Interviewer: The target is the ribosomal silencing factor RsfS from Catonella: MDNILDAVRITCKALDEHLANDIKVIDIGHLTTISEYFVIADAKNDNQMKALQEAVEESLGKAGINPERIEGNRSEHWILMDFGEFVVHIFSREDREFYNIERIWSDGKMLDVDMLIK

The starting antibody Fv is: VH: EVQLLESGGGVVQPGGSLRLSCAASGFTIGSSRMNWVRQAPGRGLEWVSAITGYFARTYYADSVKGRFTISRDNSKNTLYLQMNSLRAEDTAVYYCAKMVRHIAFLPGAYSFEYWGQGTLVTVSS VL: DIVMTQSPLSLPVTPGEPASISCRSSQSLLLVEDLNLLDWYLQKPGQSPQLLIYLASNRFSGVPDRFSGSGSGTDFTLKISRVEAEDVGVYYCMQTRQRPYTFGQGTRLEIK

Backbone model:
Amino acid sequence: MDNILDAVRITCKALDEHLANDIKVIDIGHLTTISEYFVIADAKNDNQMKALQEAVEESLGKAGINPERIEGNRSEHWILMDFGEFVVHIFSREDREFYNIERIWSDGKMLDVDMLIK
Amino acid sequence: EVQLLESGGGVVQPGGSLRLSCAASGFTIGSSRMNWVRQAPGRGLEWVSAITGYFARTYYADSVKGRFTISRDNSKNTLYLQMNSLRAEDTAVYYCAKMVRHIAFLPGAYSFEYWGQGTLVTVSS
Amino acid sequence: DIVMTQSPLSLPVTPGEPASISCRSSQSLLLVEDLNLLDWYLQKPGQSPQLLIYLASNRFSGVPDRFSGSGSGTDFTLKISRVEAEDVGVYYCMQTRQRPYTFGQGTRLEIK
Repeated sequence: MDNILDAVRITCKALDEHLANDIKVIDIGHLTTISEYFVIADAKNDNQMKALQEAVEESLGKAGINPERIEGNRSEHWILMDFGEFVVHIFSREDREFYNIERIWSDGKMLDVDMLIK
Repeated sequence: EVQLLESGGGVVQPGGSLRLSCAASGFTIGSSRMNWVRQAPGRGLEWVSAITGYFARTYYADSVKGRFTISRDNSKNTLYLQMNSLRAEDTAVYYCAKMVRHIAFLPGAYSFEYWGQGTLVTVSS
Repeated sequence: DIVMTQSPLSLPVTPGEPASISCRSSQSLLLVEDLNLLDWYLQKPGQSPQLLIYLASNRFSGVPDRFSGSGSGTDFTLKISRVEAEDVGVYYCMQTRQRPYTFGQGTRLEIK
């Protein structure tokens, strides 16, 4: 897979298929060398949080893309999946509202997730 | 345990070529941000080149662009630096370095957490 | 390119005394909020560099608490509260705000 955005599409489709809430993609590649994109979603409970992580990992794994690191994967609150050029954040709804990553990265460019999933 | 071992340094004439290797263990090089950093004798550190993880994007300092090529062989878990058209100012110890993301719940930052011991390249006539 | 300027370049210190090293960047290293993309490295004699401080003020694992980093934007400081013999070496600041990644010239800390 030659395109980071195609990997982000796979991620968004996996999250959508498993009914993740409020999937957001922020393009930060013009701001930093850390990563190109953040993918953000919340889960309604711990079981869905684990299922979302597993679905993303499995779907990208079929494309040969594995995370450098997964943090918080037994946490009820937040899972970070670090793929290098993009990072996936899966939160509980409460923690997503508390940390408000979208406000912190307000200079990023929000992508149209409905267009990515099509 | 992460380890990096550089090899392939030596003495070469100006205009010559040399390929450096960095054997990695304790992690998968193909999903890691790898870099070459050099240090001329008695001088400071200079970033030379980088290759990103899965998507393998490559970057070069202007001083080496067009002459040096960073690459890797994932089956051997080894990073390479092909150095062509060598000049006297390329004389340095070359370090292989792995960047690691410092994780907070936010994106954090990448830093050179792991370094090899270095390999000396001497360009002289 | 972002130019990193350190001072002093040579720093003789009496053991047990404090030390302070300044690093200035030609452009802001602030990314968002308090995230300044500035590292400090120590290269001890005959060794490879080692990470001391990341994100301007966070000590890397295993780094003694006598080391502290501060600053934001373009001005950064590394402080050693009580210099020990093992602290001898060359200290570098480095930015990852943009490529090419650039280092300061280095500050050689010596025991006097």

How does it sit?

Designer: Numbering runs sequentially along each chain. HC and LC mark the antibody's heavy and light chains, and unmarked residues are the target's. HC CDR-H2 lies against I4, I65 and E85, while CDR-H3 reaches from D82 across F38 to I101, I104 and W105. The LC meets the L31–T33 loop, I104 and W105. All structures here, and all judgments of stronger, weaker or unchanged binding, come from computation rather than measurement.

Interviewer: LC R99 rests against T33. Does LC R99Y improve binding, or is it a liability?

Designer: Neither; it's predicted to be neutral. Tyrosine touches T33 too, suggesting the charge is dispensable. The starting design remains the current lead.

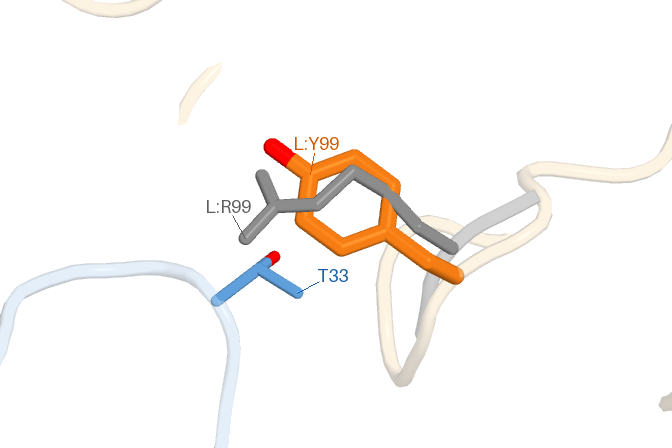
LC R99Y beside T33, with the old side chain gray, the new one orange and target residues blue. Only one of the repeated predictions is pictured each time, with dashes for its possible hydrogen bonds; some don't hold up in repeat predictions, and the text doesn't count them.

Interviewer: LC L31 touches T32 and W105. Is LC L31Q+R99S an improvement or a regression?

Designer: A predicted regression, so it's dropped. The glutamine keeps W105 but loses T32, and although the serine still meets T33, hydrogen bonds to T33 from HC R33 and LC T96 disappear. A polar group may suit the W105 surface poorly, but either replacement could be responsible.

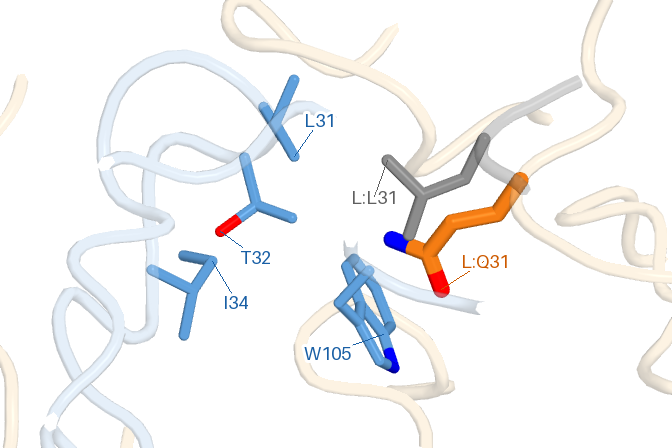
LC L31Q with target L31, T32, I34 and W105.

Interviewer: HC Y110 leans on I34, LC R97 hydrogen-bonds to the target's L31 backbone, and LC R99 meets T33. Any binding penalty from HC Y110W + LC R97L+R99Y?

Designer: None; the prediction is a bonus, and this becomes the current lead. The tryptophan touches I34 and G84 and hydrogen-bonds to the I34 backbone. The backbone of LC L97 bonds to T32 and T33, while LC Y99 keeps T33. Since LC R99Y alone is neutral, the other replacements probably contribute by fitting this loop more closely, though their shares are unclear.

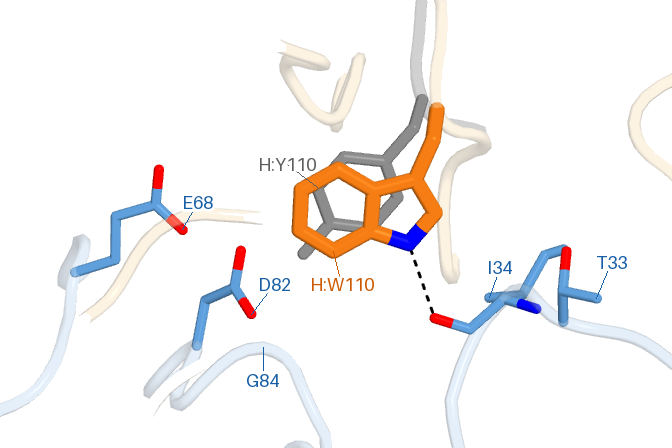
HC Y110W with target T33, I34, E68, D82 and G84.

Interviewer: LC L31 now contacts the target's L31, T32, I34 and W105. Does LC L31V weaken binding?

Designer: No, it's predicted to strengthen it, and joins the current lead. Valine retains only T32 and W105, but HC F105 gains W78, F91 and Y99. Perhaps a smaller nonpolar side chain lets the neighboring loops settle better.

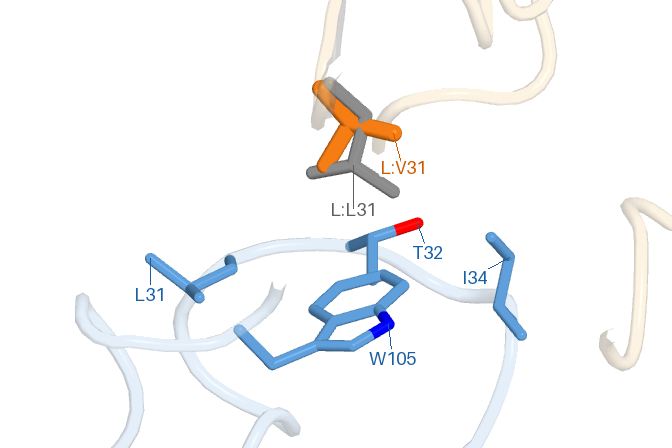
LC L31V with target L31, T32, I34 and W105.

Interviewer: HC R57 forms a salt bridge with D2 and touches I4. What's the verdict on HC R57K?

Designer: Indifferent: no real change in predicted binding, so arginine stays. Lysine pairs with E36 instead, leaving I4, and HC T52 loses its hydrogen bond to E85. The gain and losses may cancel.

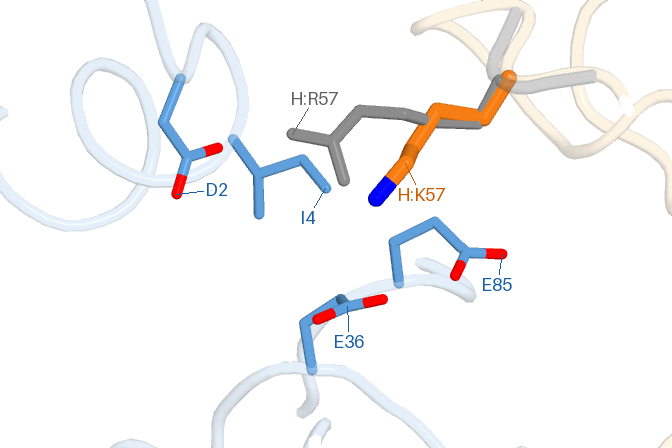
HC R57K with target D2, I4, E36 and E85.

Interviewer: LC L37 sits against I34. Does the LC L37S variant bind less well than the current lead?

Designer: Yes, far less well in the prediction, so leucine stays. Serine makes no lasting target contact, and HC contacts with E71, F86 and I101 also go. The leucine probably both covers the hydrophobic I34 and supports nearby loops.

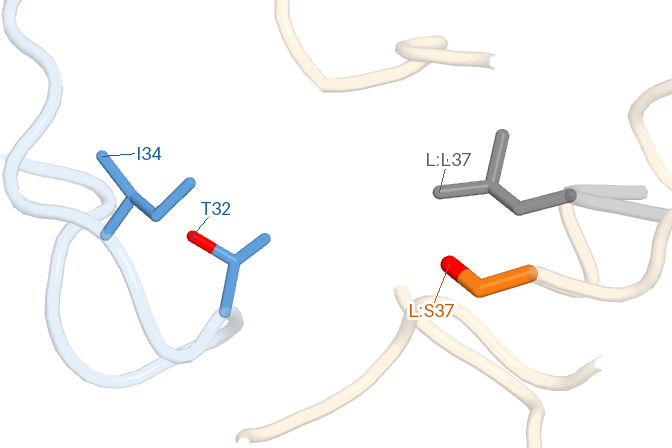
LC L37S with target T32 and I34.

Interviewer: HC F55 contacts N3, I4, A7, I65, E85 and F86. LC L97 touches T32 and bonds to the T33 backbone, and LC Y101 touches T33. Does HC F55N + LC L97Q+Y101K help or hurt?

Designer: It's a large predicted liability and is discarded. The model can't place this antibody reliably, so there are no new contacts to describe. Losing hydrophobic bulk at separate sites is a plausible cause, but no single replacement can be blamed.

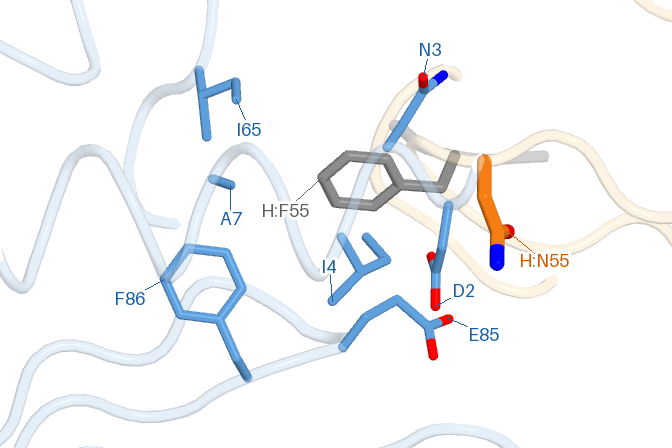
HC F55N with target D2, N3, I4, A7, I65, E85 and F86.

Interviewer: HC G30 has no consistent contact with the target. Is HC G30R an improvement or a regression?

Designer: Neither; it's computed to perform on par, and isn't kept. The arginine only grazes G64, apparently too peripheral to matter.

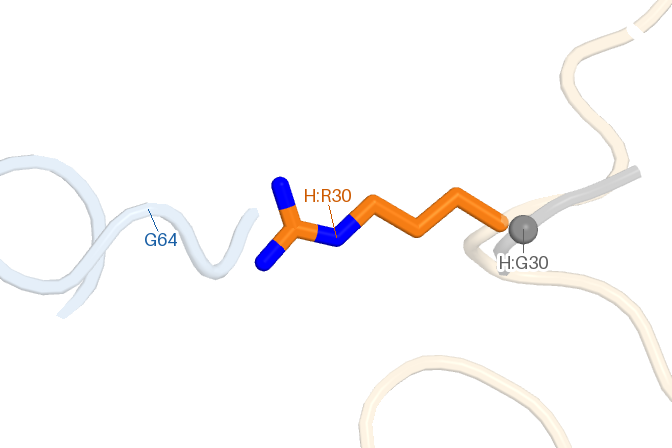
HC G30R with target G64.

Interviewer: HC T52 hydrogen-bonds to E85, HC G53 just brushes it, and HC I103 lies on R69, E71, L80 and D82. Any penalty from HC T52N+G53K+I103L?

Designer: Yes, a predicted penalty, so the current lead stands. The asparagine keeps the E85 bond, and the lysine adds a salt bridge with E68 and contacts with F83 and E85. But the leucine loses L80 and D82, and HC P107 loses L80 and H89. Looser CDR-H3 packing may outweigh the new charge pair, or replacing glycine may strain CDR-H2.

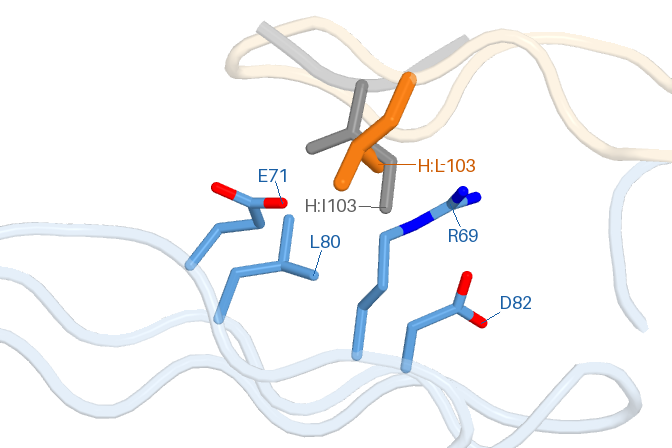
HC I103L with target R69, E71, L80 and D82.

Interviewer: HC P107 nestles against F38, L80, V87 and H89. Does HC P107I weaken binding?

Designer: No, predicted binding looks unaffected, and proline stays. Isoleucine contacts W105 instead, while HC L106 picks up W78 and a backbone hydrogen bond to H89. The loop seems to trade one set of contacts for another.

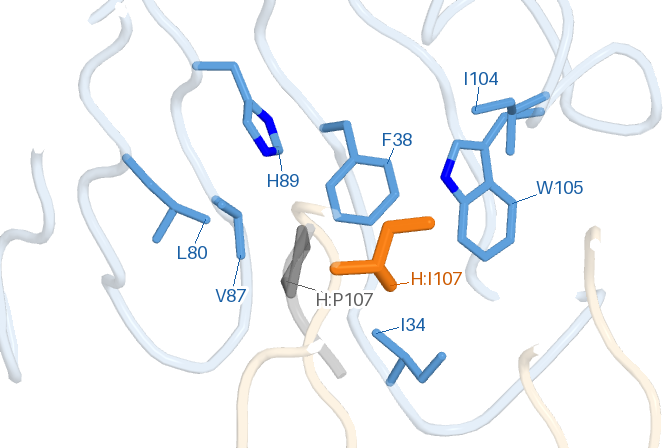
HC P107I with target I34, F38, L80, V87, H89, I104 and W105.

Interviewer: HC T52 bonds to E85, and HC R57 pairs with D2 and touches I4. What's the verdict on HC T52R+R57I?

Designer: Favorable: stronger predicted binding, making this the current lead. HC R52 forms salt bridges with both E36 and E85, and HC I57 keeps I4. HC F55 gains M1 and D2 while leaving E85 and F86. The pair plausibly works by putting positive charge between acidic side chains and a nonpolar group on I4, though neither replacement is tested alone.

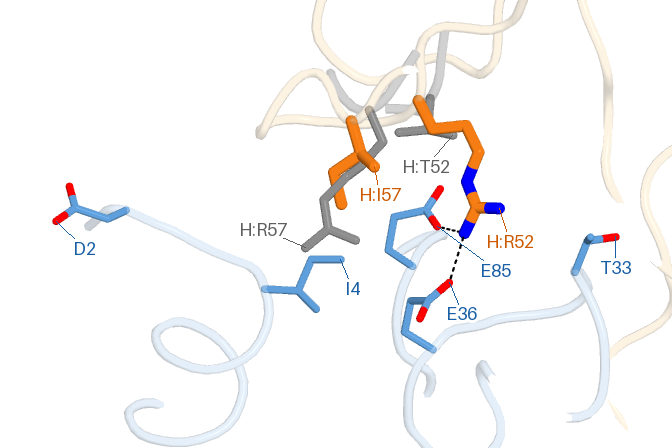
HC T52R+R57I with target D2, I4, T33, E36 and E85.

Interviewer: HC Y54 touches I65 and hydrogen-bonds to the N66 backbone, while HC H102 skims R69. Does HC Y54L+H102L bind less well?

Designer: No, just as well by prediction, and it isn't adopted. HC L54 keeps I65 without the hydrogen bond, and HC L102 makes no stable contact. That bond may matter little, or new HC L106 contacts with W78 and L80 may compensate.

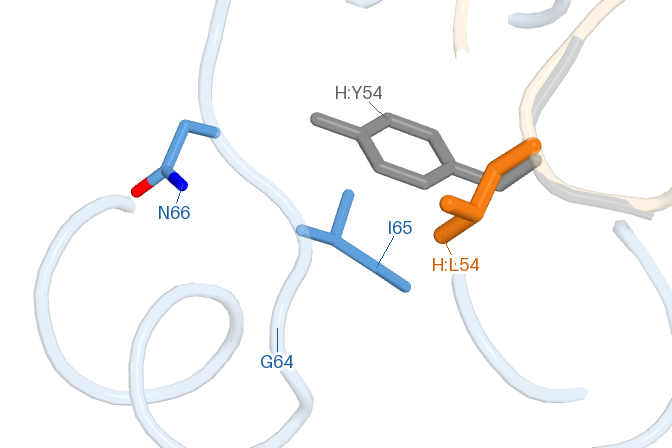
HC Y54L with target G64, I65 and N66.

Interviewer: HC P107 now touches F38 and V87, LC V32 touches I104 and W105, and LC E33 meets I104. Is HC P107I + LC V32P+E33L a gain or a liability?

Designer: Neither; it's modelled as neutral, leaving the current lead unchanged. Each new side chain keeps its predecessor's partners, and the isoleucine adds I34. These sites seem to accept different nonpolar shapes without rewarding them.

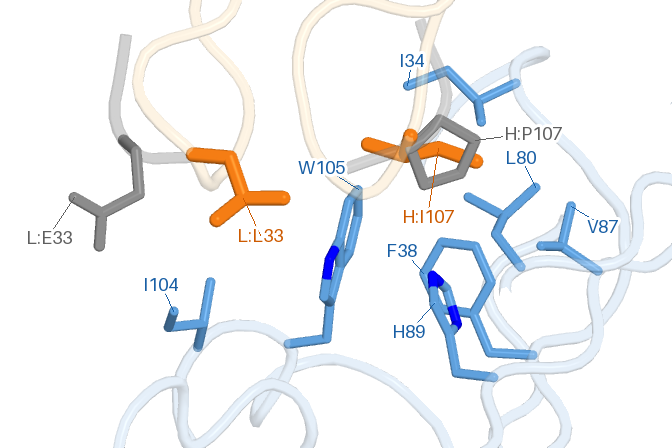
HC P107I + LC E33L with target I34, F38, L80, V87, H89, I104 and W105.

Interviewer: HC R101 forms a salt bridge with D82 and hydrogen-bonds to S35 and the I34 and G84 backbones, while its own backbone bonds to R69. LC T96 bonds to T33 through its backbone. Is HC R101H + LC T96S an improvement or a regression?

Designer: A large predicted regression, and it's rejected. The serine preserves the T33 bond, but histidine keeps only a hydrogen bond and contact with D82. Shorter and mostly uncharged, it can't reproduce arginine's network. That makes it the likelier cause, although it isn't isolated.

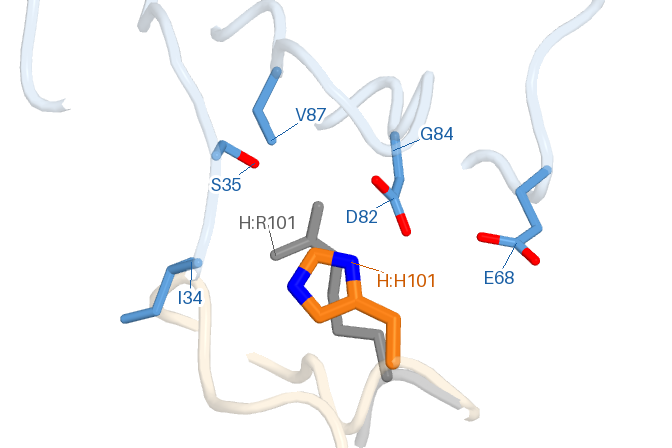
HC R101H with target I34, S35, E68, D82, G84 and V87.

Interviewer: HC I103 touches R69 and E71, HC L106 touches I101, and LC L35 grazes I34. Any penalty from HC I103N+L106W + LC L35V?

Designer: None predicted, and no bonus either, so it's set aside. The asparagine and valine have no persistent target contacts, while the tryptophan moves onto I104 and W105. Its broad ring may offset the losses.

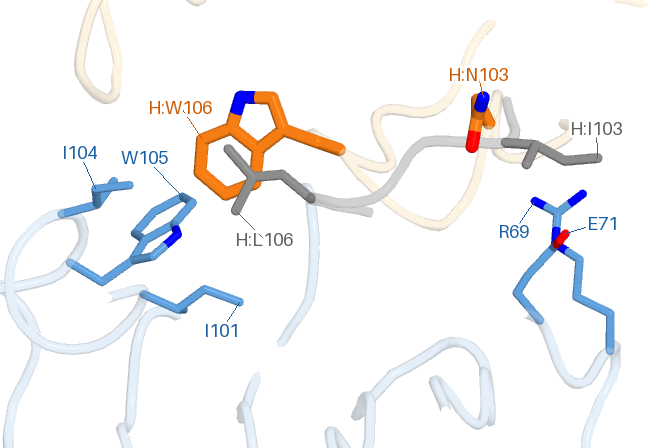
HC I103N+L106W with target R69, E71, I101, I104 and W105.

Interviewer: Which design comes out best overall?

Designer: The one carrying HC T52R+R57I+Y110W + LC L31V+R97L+R99Y. It's predicted to bind far better than the start, with a confidently modelled interface. Its sequence is: VH: EVQLLESGGGVVQPGGSLRLSCAASGFTIGSSRMNWVRQAPGRGLEWVSAIRGYFAITYYADSVKGRFTISRDNSKNTLYLQMNSLRAEDTAVYYCAKMVRHIAFLPGAWSFEYWGQGTLVTVSS VL: DIVMTQSPLSLPVTPGEPASISCRSSQSLLVVEDLNLLDWYLQKPGQSPQLLIYLASNRFSGVPDRFSGSGSGTDFTLKISRVEAEDVGVYYCMQTLQYPYTFGQGTRLEIK

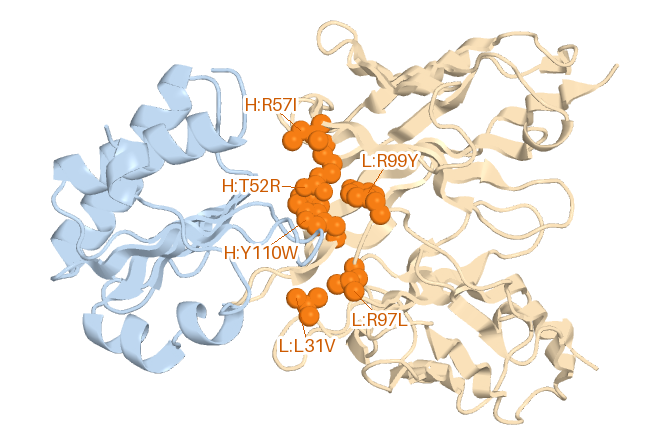
The whole final complex, with the target pale blue, the binder pale orange and side chains that differ from the start as orange spheres.

Interviewer: What does this target want from a binder?

Designer: The predictions favor arginines facing its acidic residues: HC R101 at D82, and HC R52 at E36 and E85. Around the T32–I34 loop, they favor hydrophobic cover with hydrogen bonding, supplied by LC L37, LC L97, LC Y101 and HC W110. They also favor a small nonpolar side chain at LC 31 beside W105, and hydrophobic ones at HC 55 and 57 over I4. Several of these preferences rest on combined replacements.

HC 30, 54 and 107 look more tolerant. Above all, the predictions argue against a small polar residue at LC 37, against combinations that give up HC R101, and against making HC 55, LC 97 and LC 101 polar or charged together.